Nanobody variants against a bacterial DUF2442 domain-containing protein

The target was a bacterial DUF2442 domain-containing protein, or possibly one domain of it: MLLDVVKVTPSEHRWLVLDFENGEKRCFDMRPLLDQKPWDRIKSATLFERVFIENGTVAWPGNIDIAPETLYDLSVPVPS

The starting binder was this nanobody, numbered sequentially rather than by an antibody scheme: QLQLVESGGGLVQAGGSLRLSCTASGFTYTMGWFRQGPGKEREFVASIFWPGGDENYADSVKGRFTISRDNAKNTLYLQMNSLKSEDTAVYYCAASSEPISIGEGSPESYDYWGKGTRVTVSS

This is the structural model for those sequences.
């Protein structure tokens, strides 16, 4: 089952708040990835905040993205 | 409508300690403390992020103040140690209903505010 991300909001602490197409809102910790290629290229706050939605997932300029399954599986639900 | 209620302010001797509390009526991403001293602008004290618990501190309070939150109780704390007369201020609890991408130290980033609790540090 494909579960698209429809909205992303970056935080100052390098977490992403993700709205999924099924109405779930989840929070994902990017910090473990920021020491790995290719995400080490978006480590600065200025670059990290340029996150956007592309093809149902999060992306950054320079063709940097994350699999939506990774985002869903490793995120925590935001309390309603 | 999210509500924030501070408590714990009072009069304390220099070198002493106080613990401030702030209870939120619902979920928040970032919570923080700001303060406004006599004749001064409101200034950032500390912030703490959900879910990671990441903390930011103003340089003037680092090593003396500790922010924490109990997410089960929706309660924010500020442990203030080694208090100085320049810490005298009204302390405000603030919260954001949206993630703050940049500017947790800016009051404009917070959309809910408590009424404040007064802390007076006597020499």

Every structure here was modelled, and every effect on binding is a prediction rather than a measurement.

The first candidate changed the starting nanobody, our initial working design, by Phe49Ser. The phenylalanine ring had rested against Ser11, His13 and Trp15 of the target. This candidate was predicted to bind far more weakly, and it was set aside. No reliable bound arrangement emerged, probably because a small, polar serine could not cover the histidine and tryptophan as a broad ring did.

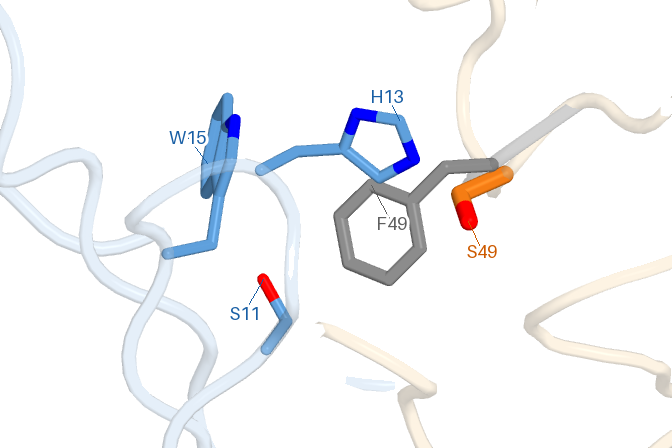
Phe49Ser is overlaid on the earlier pose, with the old side chain gray, the new one orange, and target Ser11, His13 and Trp15 blue. Here and below, any dashes link polar atoms that lie close in one sampled model; the text counts only contacts that most of the models share.

Next came Gly103Leu, at a glycine whose backbone hydrogen-bonded to target Glu12. Computed binding stayed about level, and the working design kept its glycine. The leucine only grazed Glu12, while other contacts shifted: binder Tyr29, for instance, left target Val17 and gained a hydrogen bond to the backbone of target Pro79. The gains and losses may have cancelled.

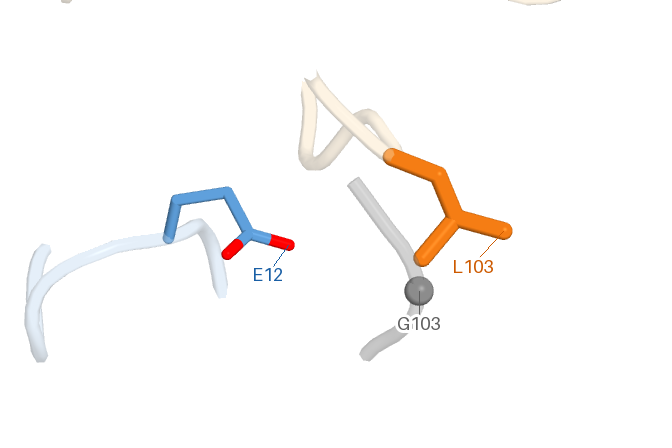
Gly103Leu is shown beside target Glu12.

Tyr29Val replaced a tyrosine that lay against two target valines, Val17 in a strand and Val78 in a loop. Computed binding went down sharply, so the tyrosine stayed. The nanobody could no longer be placed with confidence. Valine is hydrophobic too, but it was presumably too short to stand in for the ring.

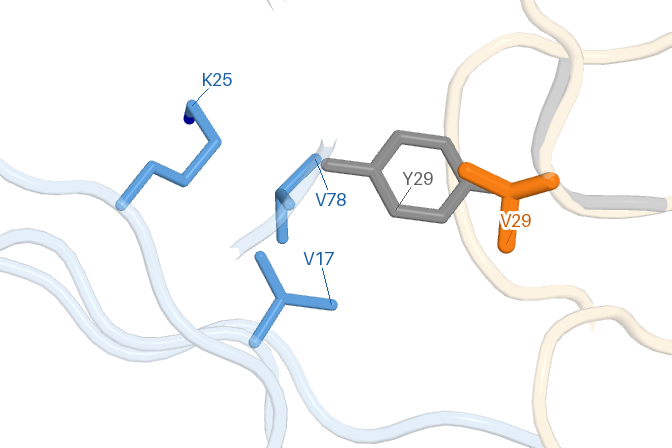
Tyr29Val is overlaid on the earlier pose near target Val17, Lys25 and Val78.

The same tyrosine changed in a candidate pairing Tyr29Arg with Ser101Ile. The serine had touched target Pro10 and shared a backbone-to-backbone hydrogen bond with Glu12. The result was a far poorer predicted binder, with no convincing complex, and neither mutation was kept. A charged arginine would seem ill suited to two valines, though the isoleucine may also have contributed.

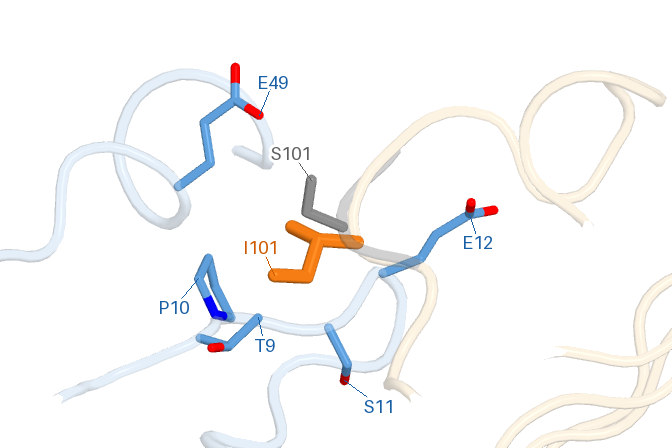
Ser101Ile is overlaid on the earlier pose near target Thr9, Pro10, Ser11, Glu12 and Glu49.

Another candidate combined Asp54Glu and Ile100Leu. The aspartate had contacted target His13 and formed a salt bridge with Arg31, on a target helix, while the isoleucine's backbone bonded to that of target Glu12. Predicted binding was essentially unchanged, and the pair was not adopted. Glu54 preserved both contacts, as its negative charge would suggest. Leu100 only brushed target Ser11 and Glu12, and binder Asn56 and Ser101 lost their hydrogen bonds to Glu12, so those bonds were apparently dispensable here.

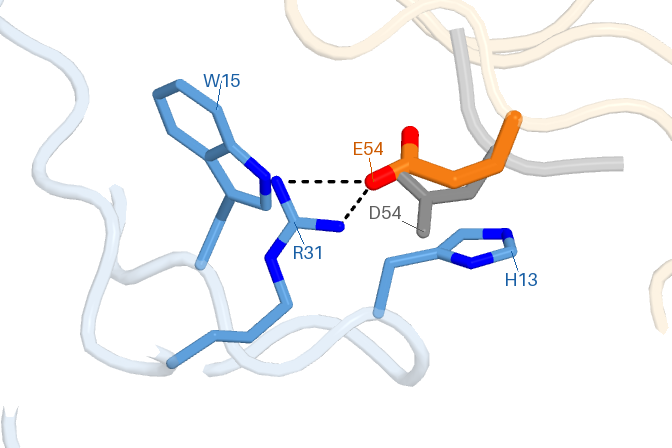
Asp54Glu appears with target His13, Trp15 and Arg31.

Phe49Val and Asn56Gln then altered the ring lying on target Ser11, His13 and Trp15, and the asparagine bonded to target Glu12. Together they were predicted to diminish binding greatly, and both were dropped. There was no dependable pose to inspect. Given the earlier serine result, loss of the ring was the likelier cause, although the glutamine was not tested alone.

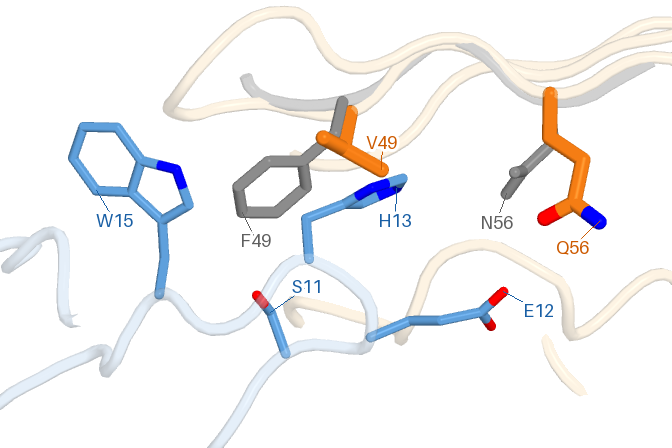
Phe49Val and Asn56Gln are overlaid on the earlier pose beside target Ser11, Glu12, His13 and Trp15.

The next candidate carried Tyr29Phe, at the ring against target Val17 and Val78, and Asp54Thr, at the aspartate engaging target His13 and Arg31. It was predicted to bind more tightly and became the working design. Phe29 retained Val78, while Thr54 stayed on His13 and exchanged the salt bridge for a hydrogen bond to Arg31. Among other shifts, binder Phe49 moved from target Ser11 to Glu12, and the backbone of binder Ile100 bonded to Ser11. A ring without a hydroxyl may have suited the nonpolar patch, but neither mutation could be credited alone.

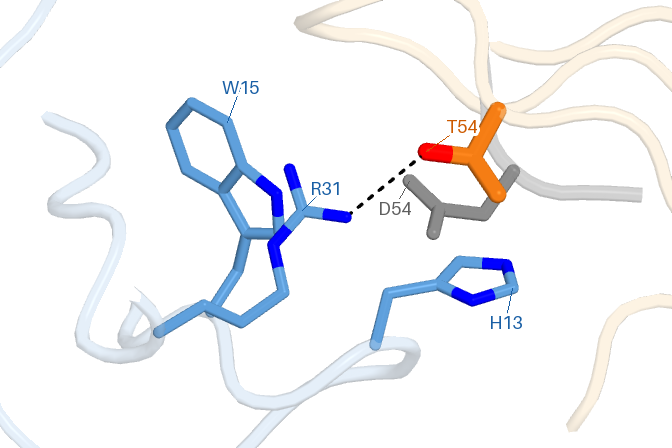
Asp54Thr is shown among target His13, Trp15 and Arg31.

On that background came Ile100Ser with Glu104Asn. The isoleucine supplied the backbone bond to target Ser11. The glutamate hydrogen-bonded to target His13 and lay against Glu12, despite their shared negative charge. Computed binding went down steeply, no trustworthy pose remained, and the candidate was discarded. Any relief from charge repulsion was evidently outweighed, perhaps because asparagine could not reach His13 or because serine loosened the binder's loop.

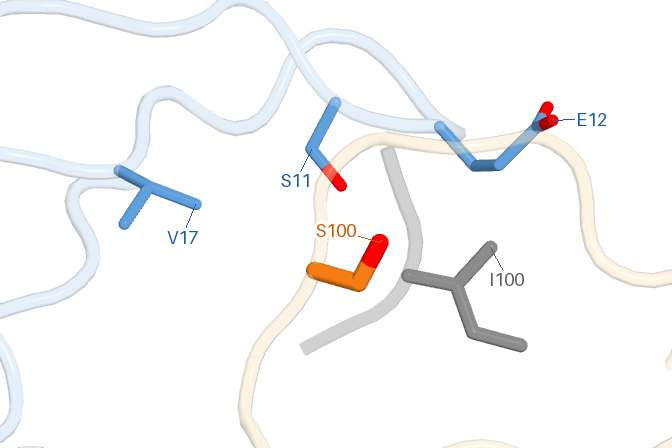
Ile100Ser is overlaid on the earlier pose near target Ser11, Glu12 and Val17.

Phe49Tyr added a single hydroxyl to the ring that now met target Glu12, His13 and Trp15. This candidate was predicted to bind far worse, so phenylalanine remained. Its placement on the target was uncertain, but an aromatic ring alone was clearly not enough. The site may have lacked either room or a hydrogen-bond partner for the hydroxyl.

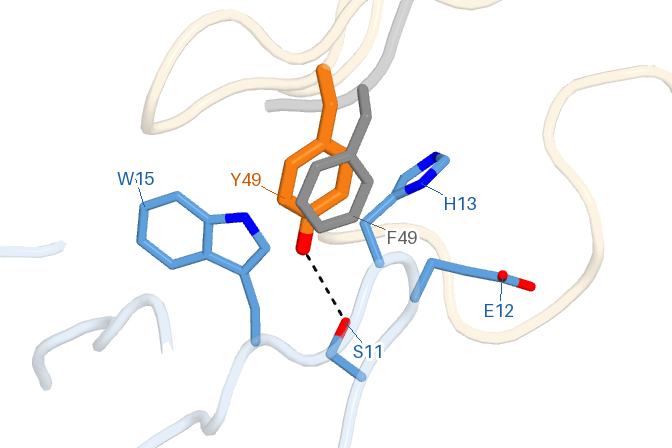
Phe49Tyr appears beside target Ser11, Glu12, His13 and Trp15.

Pro51Phe was tried together with Ile102Lys. The proline had nestled against target Trp15 and Cys27, both in strands, whereas the isoleucine scarcely reached target Glu12. The pair made a much poorer predicted binder, without a well-defined complex, and was left behind. Replacing a compact, rigid proline with a bulky ring could have crowded the surface or reshaped the loop, though this candidate alone could not assign the blame.

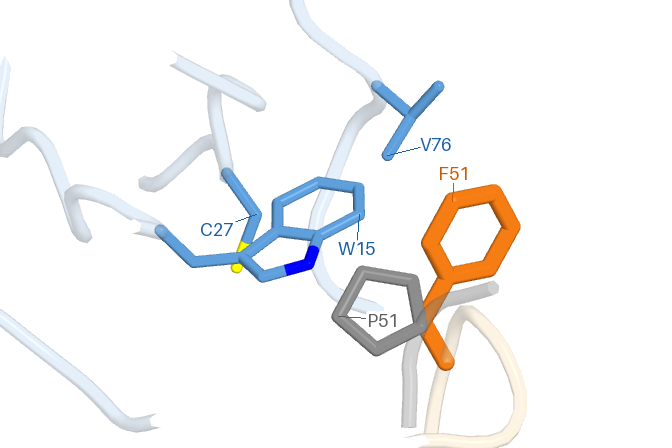
Pro51Phe is shown with target Trp15, Cys27 and Val76.

Then came Thr54Asp and Glu104Ala. The threonine had touched target His13 and bonded to Arg31, and the glutamate had touched target Glu12 and bonded to His13. The combination was predicted to diminish binding severely and was not retained. No reliable pose was found. Since aspartate had been tolerated in the starting design, suspicion fell on alanine, whose side chain cannot form a hydrogen bond.

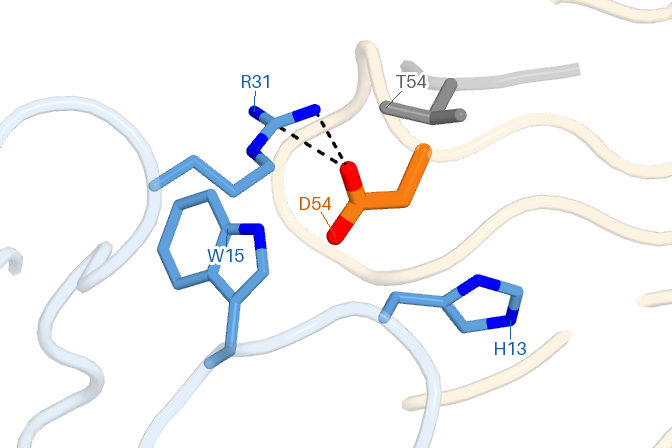
Thr54Asp is drawn with target His13, Trp15 and Arg31.

Trp50Val and Glu104Lys changed a tryptophan lying across target Val78 and Pro79, along with that same glutamate at Glu12 and His13. This candidate was predicted to bind much more weakly, and the working design stood. The modelled complex was too uncertain to interpret. A lysine near target Glu12 might look attractive, but any such benefit apparently could not repay the loss of the broad indole, the bond to His13, or both.

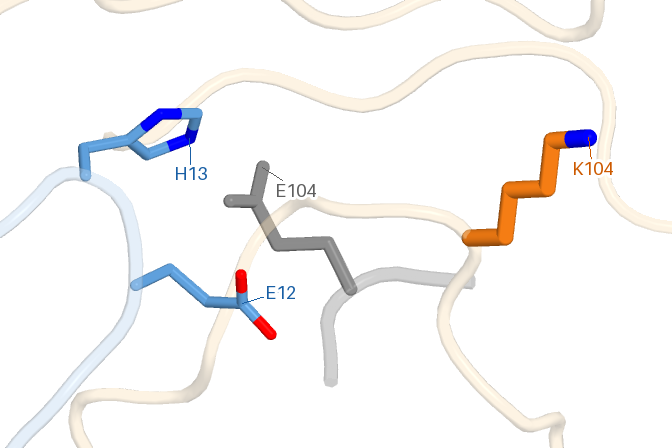
Glu104Lys is overlaid on the earlier pose beside target Glu12 and His13.

Asn56Thr was next paired with Ile102Lys. By now the asparagine had no consistent target partner, and the isoleucine only skimmed target Glu12. Computed binding went up, and both mutations entered the working design. Thr56 just reached target His13 and Lys102 just reached Glu12, so the contacts did not explain the gain, although attraction between lysine and glutamate was possible. The lysine's acceptance here also pointed to Pro51Phe as the earlier problem.

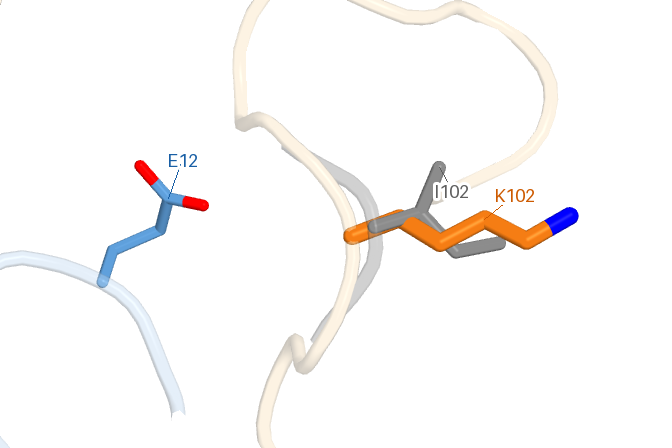
Ile102Lys appears next to target Glu12.

Lys102Phe and Glu104Pro then replaced the lysine at the fringe of target Glu12 and the glutamate contacting Glu12 and His13. The candidate was predicted to bind much worse and was rejected. Phe102 found no stable partner, and Pro104 only grazed Glu12, without the His13 bond. Elsewhere, binder Phe29 left target Pro79, and binder Pro99 moved from target Cys27 and Val78 to Thr9. Proline may have distorted the loop as well as removing a hydrogen bond, though losing the lysine could also have mattered.

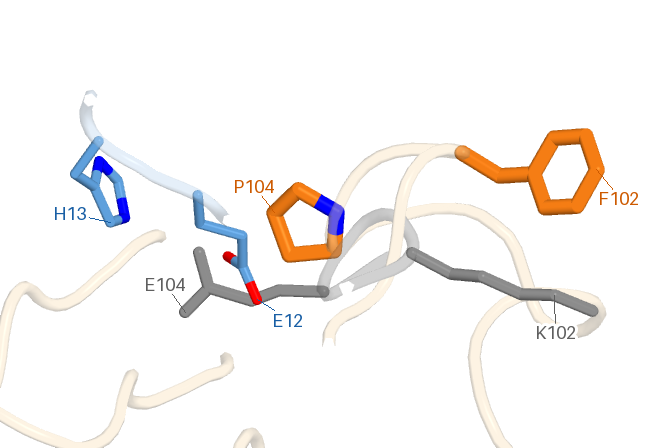
Glu104Pro and Lys102Phe are shown with target Glu12 and His13.

Phe29Tyr and Trp50Ser changed two rings that both rested on target Val78 and Pro79, with the tryptophan also reaching Val76. Computed binding went far down, leaving no credible pose, and neither mutation went forward. Tyrosine had served at position 29 in the starting design, so stripping the large tryptophan from this hydrophobic target loop was the more plausible cause.

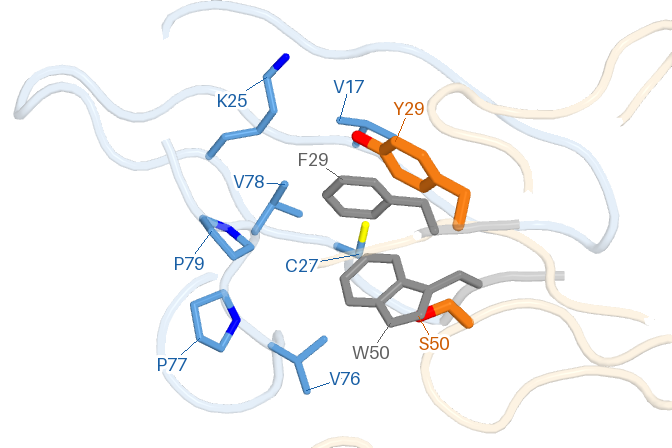
Trp50Ser and Phe29Tyr appear with target residues including Val17, Cys27, Val76, Val78 and Pro79.

Another candidate joined Thr56Asn to Ser101Arg. Both old residues made only glancing contacts, the threonine with target His13 and the serine with the target strand from Thr9 to Glu12. This was a poorer predicted binder, and it was passed over. Asn56 had no lasting contact, while Arg101 leaned on target Thr9 and made a backbone-to-backbone bond with Glu12. These added contacts did not account for the decline, which might have reflected the loss of threonine or a cost of accommodating arginine.

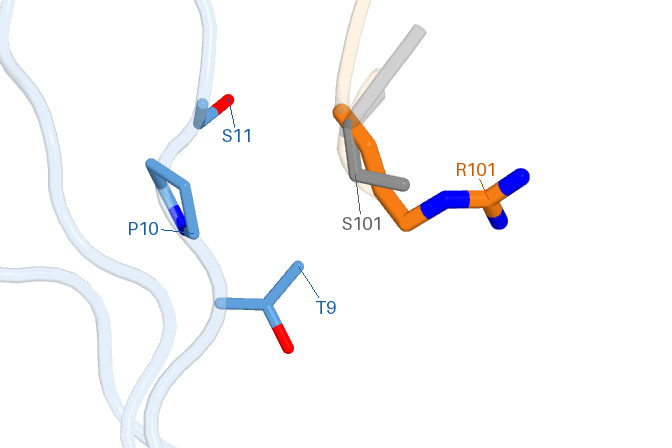
Ser101Arg is drawn beside target Thr9, Pro10 and Ser11.

Ile100Thr altered the residue whose backbone bonded to target Ser11. The candidate was predicted to bind about as well as the working design, which kept isoleucine. Thr100 lightly touched target Thr9, Pro10, Ser11 and Val17, and binder Pro99 gained contact with Val17. Together with the leucine result, this suggested some freedom in the side chain at position 100.

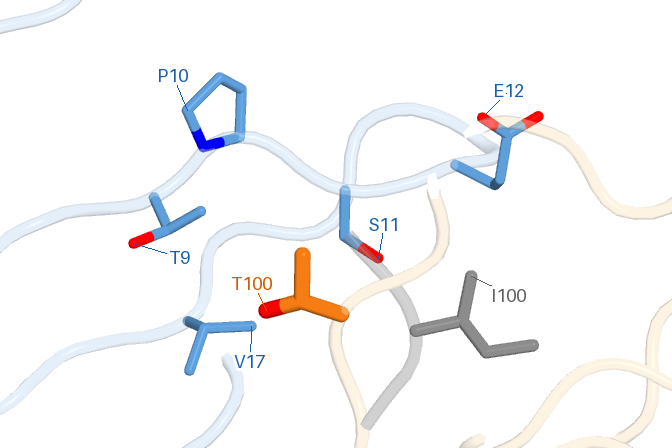
Ile100Thr is shown among target Thr9, Pro10, Ser11, Glu12 and Val17.

Thr54Asp was then tried alone, at a threonine that by this stage contacted only target His13. The mutation was predicted to boost binding and joined the working design. Asp54 kept the His13 contact and restored the salt bridge to target Arg31, the likely source of the gain. In hindsight, this suggested that Glu104Ala had caused the loss when paired with Thr54Asp, and that Tyr29Phe had driven the gain when paired with Asp54Thr, although the backgrounds differed.

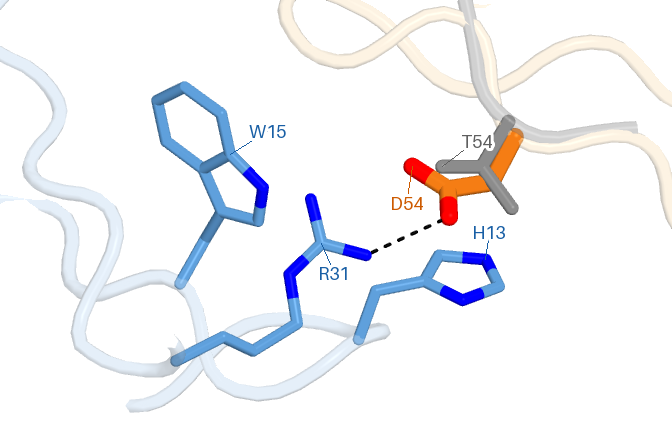
Thr54Asp appears alongside target His13, Trp15 and Arg31.

With Asp54 in place, Lys102Phe and Glu104Pro were tried again. As before, the lysine had skimmed target Glu12, and the glutamate had touched Glu12 and bonded to His13. This candidate was predicted to bind far more weakly and was not kept. Phe102 again lacked a partner, Pro104 lost the His13 bond, and binder Phe29 and Pro99 gave up contacts. New ones, including a hydrogen bond from binder Thr30 to target Glu12, apparently could not compensate.

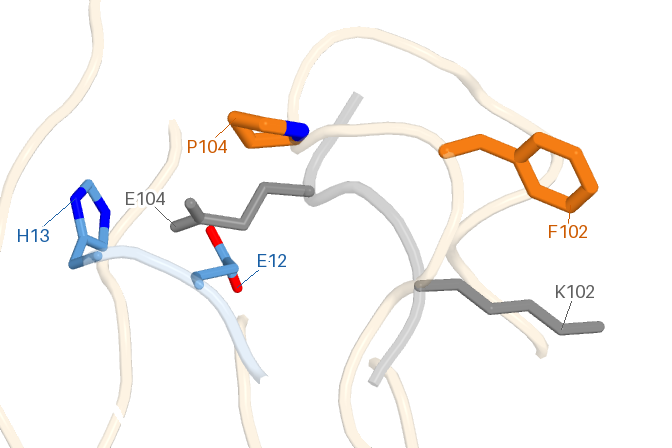
Glu104Pro and Lys102Phe are drawn near target Glu12 and His13.

The best design overall carried Tyr29Phe, Asn56Thr and Ile102Lys, with position 54 back at its original aspartate. It had a confidently modelled interface and was predicted to bind far more tightly than the start.

Its sequence was: QLQLVESGGGLVQAGGSLRLSCTASGFTFTMGWFRQGPGKEREFVASIFWPGGDETYADSVKGRFTISRDNAKNTLYLQMNSLKSEDTAVYYCAASSEPISKGEGSPESYDYWGKGTRVTVSS

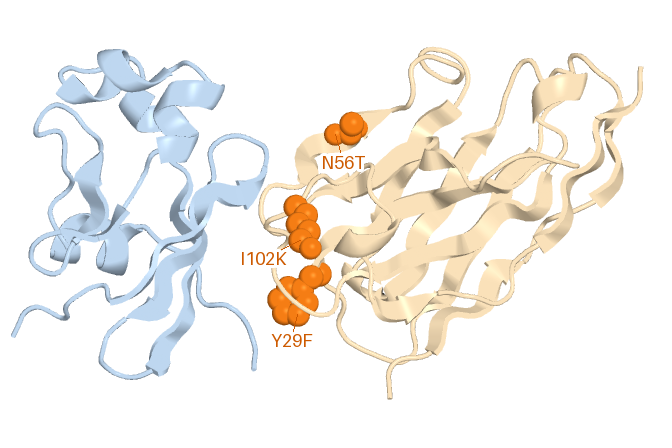
The whole final complex shows the target in pale blue, the binder in pale orange, and side chains that differ from the start as orange spheres.

Taken together, the predictions favored a binder that covered two patches of this target with nonpolar rings. At the target loop containing Val78 and Pro79, they favored an aromatic residue at binder position 29, probably phenylalanine, and tryptophan at 50, with binder Phe27 and Pro99 adding contacts that were never tested by direct mutation. Around target His13, Trp15 and Cys27, they favored phenylalanine specifically at 49 and a compact proline at 51.

Among polar contacts, the predictions favored an acidic side chain at binder position 54, facing target Arg31, and glutamate at 104, bonding to target His13. Threonine at 56 and lysine at 102 were favored as a pair, for reasons the contacts left unclear, while positions 100 and 103 tolerated some change.

The changes to avoid were shrinking the interface rings, putting a charge at 29, adding a hydroxyl at 49 or bulk at 51, and replacing binder Glu104 merely because it sat near another acid. The evidence for the charge at 29 and for positions 50, 51 and 104 came only from paired mutations, but every candidate that gave up that glutamate was predicted to bind far worse.